Engineer: How does an antibody grip a patch of loops, strands and helix where lysines and arginines lie among histidines, small residues and an aspartate? That is the site on our target, a regulatory protein from an unclassified Geomicrobium.

The target sequence: MNDKPTNIGFGNIVPGERIISIVHADSAPTKRIVQESKERKMCIDATNGRKTRSIILMDSNHVVLSAIHLRRSAIVLAMNKENI

The starting antibody Fv: VH: EVQLQESGPSLVKPSQTLSLTCSVTGDSVDSRTWNWIRKFPGNKLEYMGYISFDDKTKYNPSLESRISITRDTSKNQYYLQLNSVTTEDTATYFCARENRYSGLDYWGQGTTLTVSS VL: QAVVTQESALTTSPGETVTLTCRSSTGAITEDDEINWVQEKPDHLFTGLIGGENIRVPGVPARFSGSLIGDKAALTITGAQTEDEAIYFCALEIGDLWVFGGGTKLTVL

Analyst: None of these binders has been made or assayed, so structures and binding effects alike are predictions. HC and LC mark the heavy and light chains, each numbered sequentially, and other residues are the target's.

Engineer: What happens with HC Lys56 to Asn and LC Glu34 to Pro?

Analyst: Computed binding goes down. The CDR-H2 lysine pairs with target Asp45, and the CDR-L1 glutamate with Arg71. Neutral replacements cannot keep those salt bridges, though the variant's pose is uncertain.

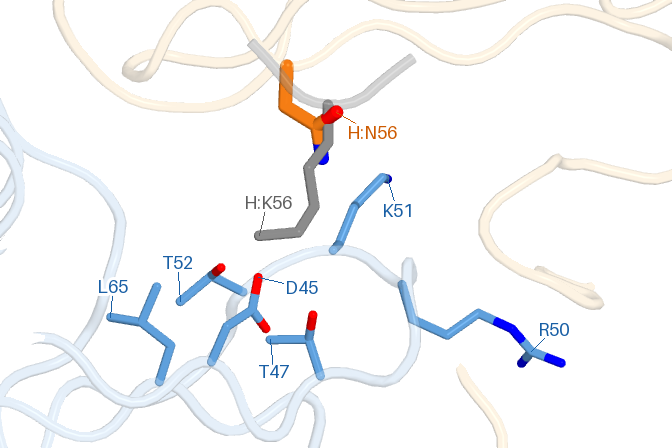
HC Lys56 to Asn, with the old side chain gray, the new one orange, and target residues including Asp45 and Thr52 blue. Each close-up shows one of several predicted models, with close polar atoms joined by dashes; the text goes by what most predictions agree on, which may be fewer bonds.

Engineer: And HC Asp30 to Ser, Asp54 to Arg and Glu98 to Val, with LC Asp32 to Glu?

Analyst: Computed binding drops sharply. No reliable pose emerges, but HC Asp30 and Glu98 originally pair with target Lys31 and Lys51. Removing acids while adding arginine probably suits this basic surface poorly.

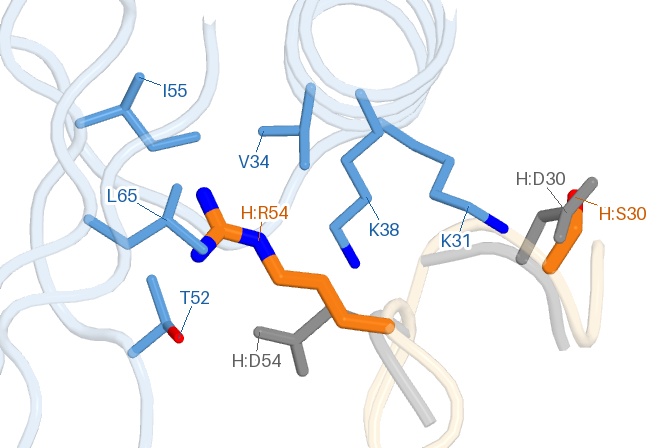
HC Asp54 to Arg and Asp30 to Ser, overlaid on the earlier pose near target Lys31 and Thr52.

Engineer: What about HC Ser31 to Leu and LC Asp96 to Glu?

Analyst: This is expected to be a much weaker binder. The serine rests against target Ser27, while the CDR-L3 aspartate bridges Arg50 and Arg53 and hydrogen-bonds to the Lys51 backbone. Longer side chains may not fit, but their placement is unresolved.

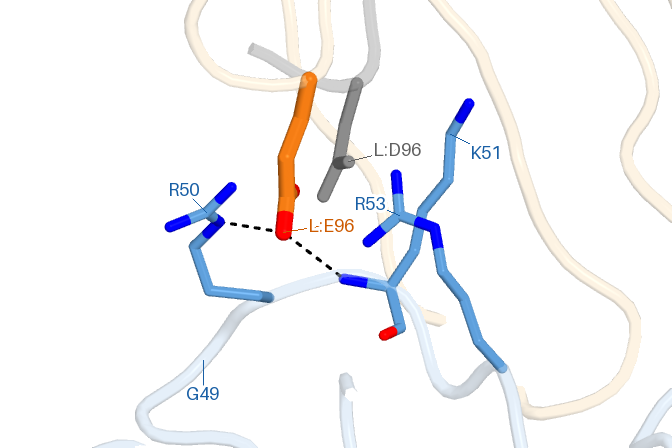
LC Asp96 to Glu beside target Arg50, Lys51 and Arg53.

Engineer: HC Lys56 to Asp and HC Arg100 to Glu?

Analyst: Computed binding goes up, making this the current lead. In CDR-H3, HC Glu100 gives up arginine's hydrogen bond to target His24 but gains a salt bridge with Arg53 and hydrogen bonds with His69 and Asp26. HC Asp56 loses the links to Asp45 and Thr52. Together, the charge reversals plausibly complement the site better.

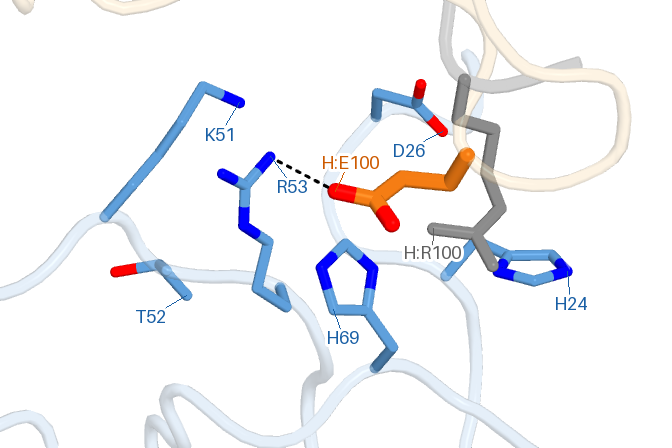
HC Arg100 to Glu among target His24, Asp26, Arg53 and His69.

Engineer: From that lead, LC Glu34 to Leu and LC Asp96 to Tyr?

Analyst: Computed binding falls steeply, with no dependable pose. In the lead, LC Glu34 lies against target His69 and LC Asp96 pairs with Arg53, a charge interaction tyrosine cannot supply.

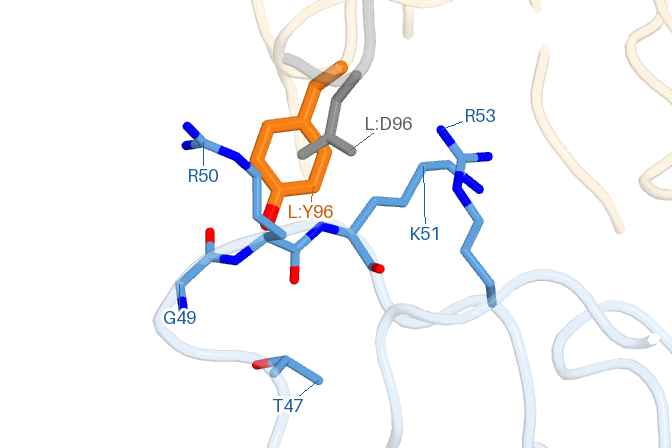
LC Asp96 to Tyr, overlaid on the earlier pose near target Arg50 and Arg53.

Engineer: HC Arg32 to Lys, Tyr50 to His and Ser52 to Gly, plus LC Glu34 to Arg?

Analyst: A far weaker binder is expected, and its geometry is unclear. HC Arg32's bond to the target Asp26 backbone and HC Tyr50's contact with Lys51 are at risk, and the new arginine may repel Arg53.

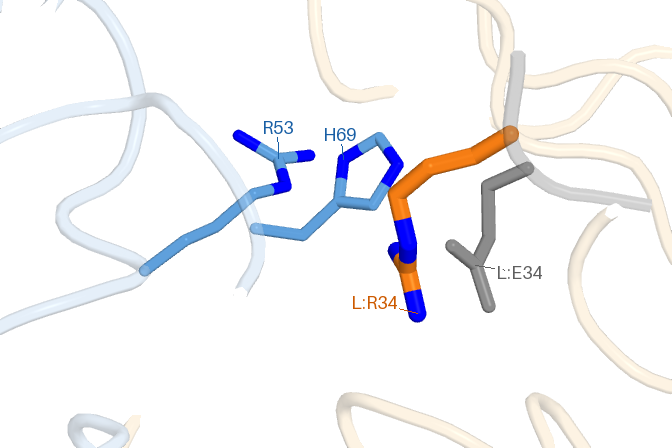
LC Glu34 to Arg near target Arg53 and His69.

Engineer: How about LC Glu34 to Thr and LC Asp96 to Gln?

Analyst: Computed binding goes far down. Without a trustworthy pose, I can only infer that polarity does not replace charge near target His69 and Arg53.

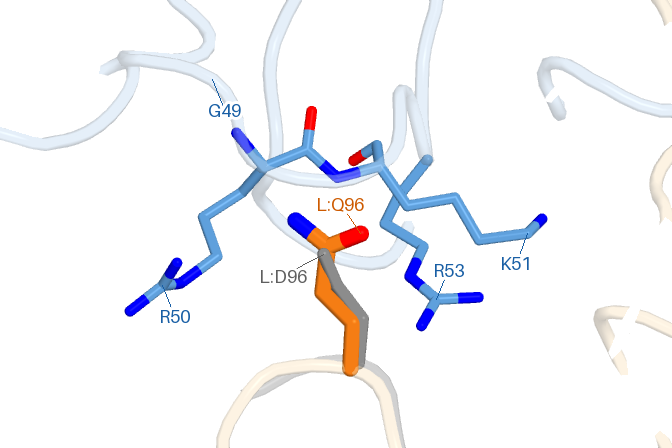
LC Asp96 to Gln, overlaid on the earlier pose near target Lys51 and Arg53.

Engineer: HC Lys58 to Ser and Glu100 to Ser, with LC Ile29 to Leu and Glu34 to Asp?

Analyst: The prediction is much weaker binding. Serine cannot reproduce HC Glu100's salt bridge to target Arg53, although four substitutions and an unsettled pose leave the cause open.

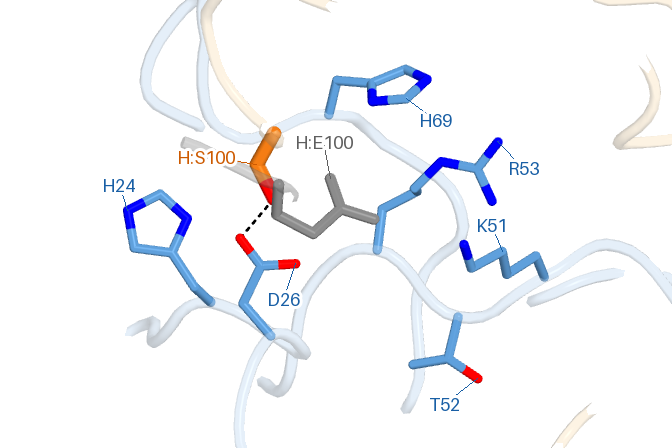
HC Glu100 to Ser near target His24, Arg53 and His69.

Engineer: HC Ser31 to Asn and Phe53 to Tyr, with LC Asp32 to Gly and Asp96 to Val?

Analyst: Computed binding declines heavily, and the new contacts are uncertain. Valine removes an acid facing target Arg53. In CDR-H2, HC Phe53 sits against Ala25, Asp26 and Lys31, where an added hydroxyl might fit badly.

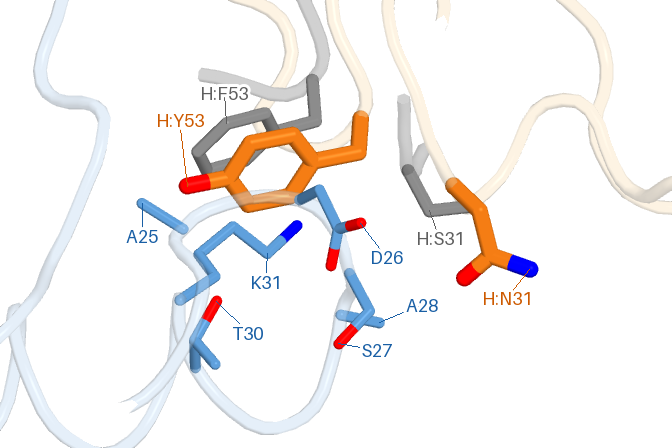
HC Phe53 to Tyr and Ser31 to Asn near target Ala25, Asp26 and Lys31.

Engineer: HC Phe53 to Trp and Tyr101 to Glu, with LC Gly52 to Ser and Gly95 to Glu?

Analyst: This variant is expected to be a stronger binder and becomes the current lead. The larger indole reaches target Thr30, Val34 and Thr52 and hydrogen-bonds to the Ala25 backbone. HC Glu101 bonds to His24, LC Glu95 meets Arg50, and LC Ser52 grazes Arg71. Any of these could contribute.

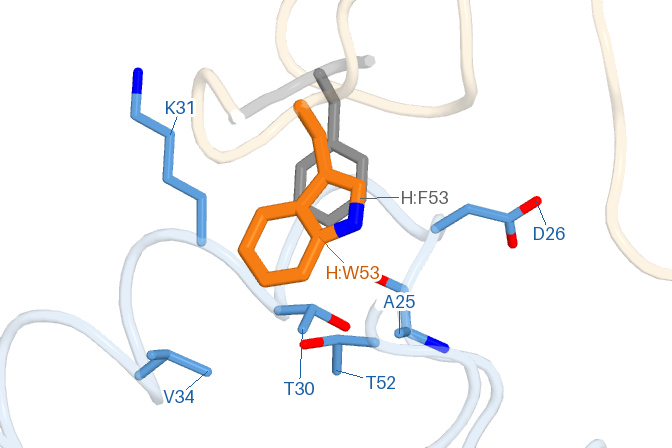
HC Phe53 to Trp among target Ala25, Thr30, Lys31, Val34 and Thr52.

Engineer: Building on that, HC Asp30 to Glu and LC Asp96 to Trp?

Analyst: Computed binding goes down a long way. In CDR-H1, glutamate loses the salt bridge to target Lys31 despite keeping its charge, which suggests reach matters. Tryptophan still touches Arg50 and Lys51 but forfeits the Arg53 bridge.

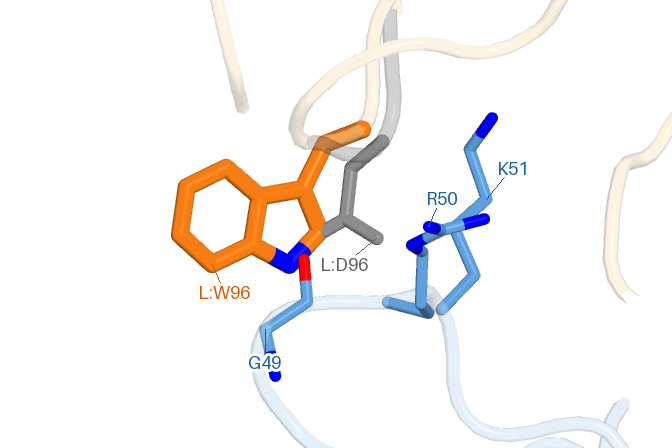
LC Asp96 to Trp near target Arg50 and Lys51, with the old binder overlaid on the new pose.

Engineer: HC Trp53 to Glu and Glu98 to Asp, with LC Asp33 to Glu and Asp96 to Tyr?

Analyst: Expect a much weaker binder, with no well-defined pose. Glutamate probably cannot cover the indole's patch around target Lys31 and Val34, and LC Asp96's charge is gone again.

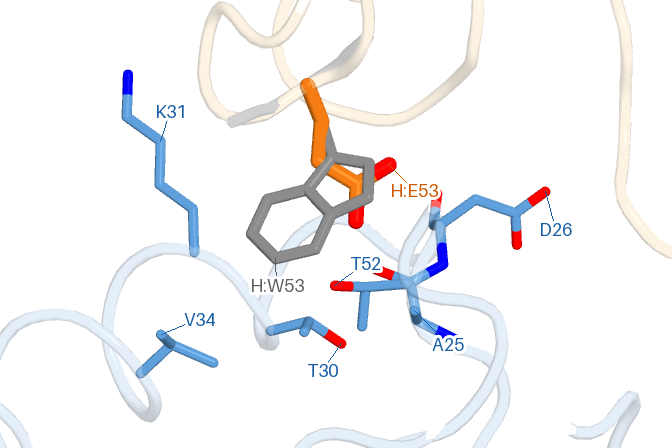
HC Trp53 to Glu, overlaid on the earlier pose near target Lys31 and Val34.

Engineer: HC Asp30 to Thr, Tyr50 to Phe and Glu101 to Asp, with LC Asp96 to His?

Analyst: Computed binding decreases. The pose shifts, HC positions 30 and 50 let go of target Lys31 and Lys51, and LC His96 lacks the Arg53 bridge. New salt bridges, HC Asp101 with Arg71 and HC Asp54 with Lys31, may partly compensate.

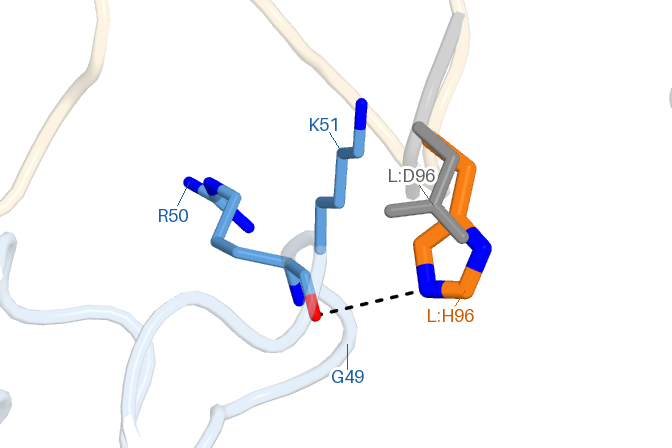
LC Asp96 to His near target Arg50 and Lys51, with the old binder overlaid on the new pose.

Engineer: HC Arg32 to Gly and Asp54 to Arg, with LC Ser52 to Asp and Asp96 to Asn?

Analyst: Predicted binding is far weaker. HC Arg54 finds target Asp45, but the pose moves and HC Thr33 leaves Lys51. LC Asn96, shaped like aspartate but neutral, makes no bridge to Arg53.

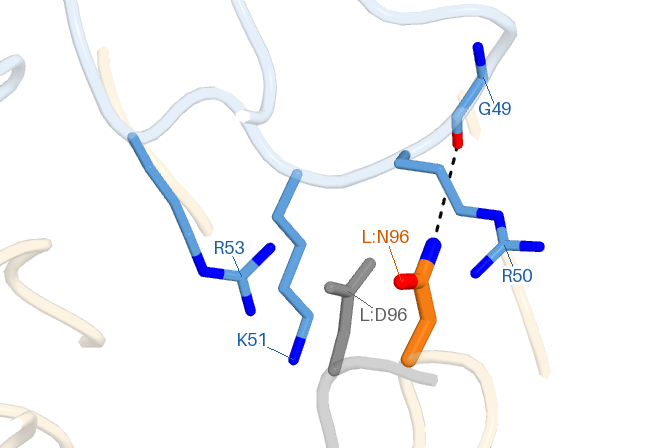
LC Asp96 to Asn beside target Gly49, Arg50, Lys51 and Arg53.

Engineer: HC Thr33 to Asn and Asp54 to Tyr, with LC Ile55 to Val and Glu93 to Leu?

Analyst: Computed binding drops greatly. The new arrangement is unclear, but disturbing HC Thr33's hydrogen bond to target Lys51 and removing LC Glu93's bridge to Arg53 are plausible causes.

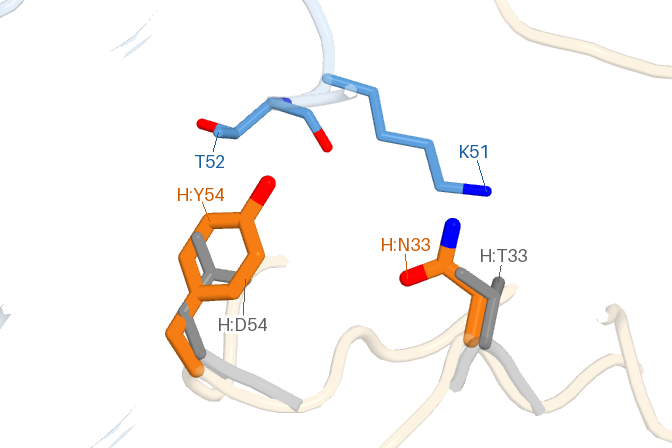
HC Asp54 to Tyr and Thr33 to Asn, overlaid on the earlier pose near target Lys51 and Thr52.

Engineer: HC Ser31 to Leu and Glu100 to Ala, with LC Glu34 to Asp and Asp96 to Glu?

Analyst: It is expected to bind much more weakly. Alanine loses packing against target His24 and His69, and LC Glu96 loses the Lys51 backbone bond and Arg53 bridge. LC Asp34 picks up Arg53, apparently without making up the difference.

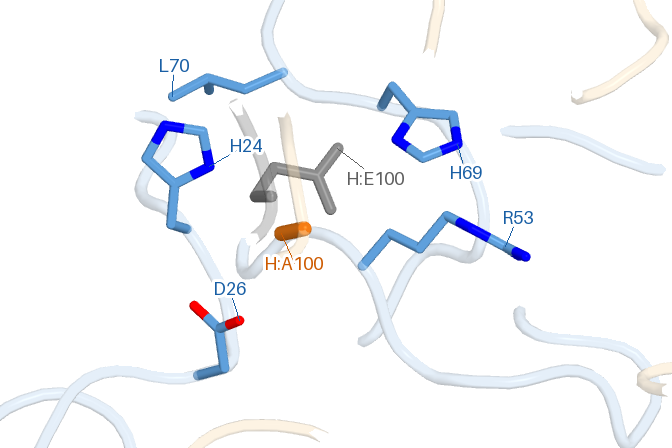
HC Glu100 to Ala near target His24, Asp26 and His69.

Engineer: HC Arg32 to Gly and Asn99 to Ser, with LC Glu53 to Gly and Ile55 to Lys?

Analyst: Computed binding is essentially unchanged, so the current lead stays. HC Arg32's bonds to target Asp26 disappear, perhaps offset by HC Glu100 settling against Asp26 and Arg53. The other three positions make little or no contact.

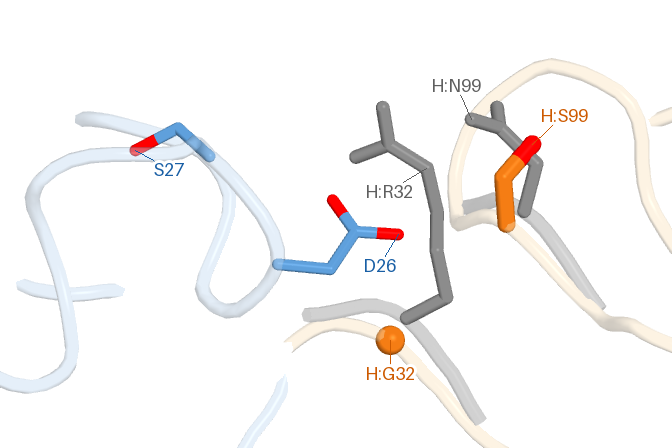
HC Arg32 to Gly and Asn99 to Ser near target Asp26 and Ser27.

Engineer: HC Asn99 to Thr, with LC Ser52 to Gly, Glu53 to Met and Glu95 to Gly?

Analyst: Computed binding rises, and these substitutions are kept. The restored LC Gly95 makes a backbone hydrogen bond to target Arg53, LC Glu93 bonds to His69, and HC Glu100 gains packing on Asp26 and Arg53. The other substituted positions hardly reach the target, so contacts explain the gain only partly.

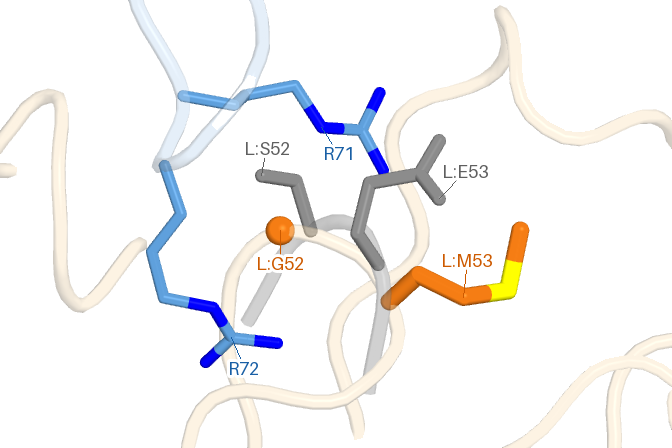
LC Ser52 to Gly and Glu53 to Met near target Arg71 and Arg72.

Engineer: Which design comes out best overall?

Analyst: That variant, which is predicted to bind far more strongly than the start, with moderate confidence in its interface. It carries HC Trp53, Asp56, Thr99, Glu100 and Glu101, and LC Met53.

Its sequence: VH: EVQLQESGPSLVKPSQTLSLTCSVTGDSVDSRTWNWIRKFPGNKLEYMGYISWDDDTKYNPSLESRISITRDTSKNQYYLQLNSVTTEDTATYFCARETEESGLDYWGQGTTLTVSS VL: QAVVTQESALTTSPGETVTLTCRSSTGAITEDDEINWVQEKPDHLFTGLIGGMNIRVPGVPARFSGSLIGDKAALTITGAQTEDEAIYFCALEIGDLWVFGGGTKLTVL

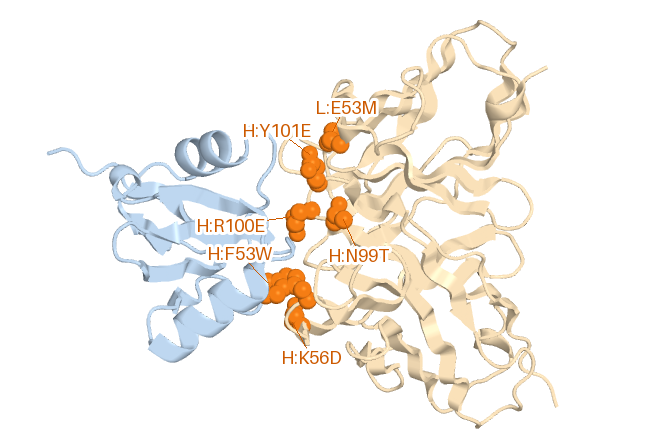
The final complex, with the target pale blue, the binder pale orange, and side chains that differ from the start as orange spheres.

Engineer: So what does this target want from a binder?

Analyst: The predictions favor precisely placed acids: HC Asp30 at target Lys31, HC Glu98 at Lys51, HC Glu100 by His69 and Arg53, LC Glu34 at Arg71, and LC Glu93 and Asp96 at Arg53. They also favor a broad aromatic at HC position 53, with HC Thr33 and Tyr50 holding target Lys51.

They disfavor stripping those acids or assuming aspartate and glutamate are interchangeable. Every variant replacing LC Asp96 or LC Glu34 has lower computed binding, although none isolates a single substitution. Extra negative charge at the rim seems dispensable, so the acids to preserve are those that reach a partner.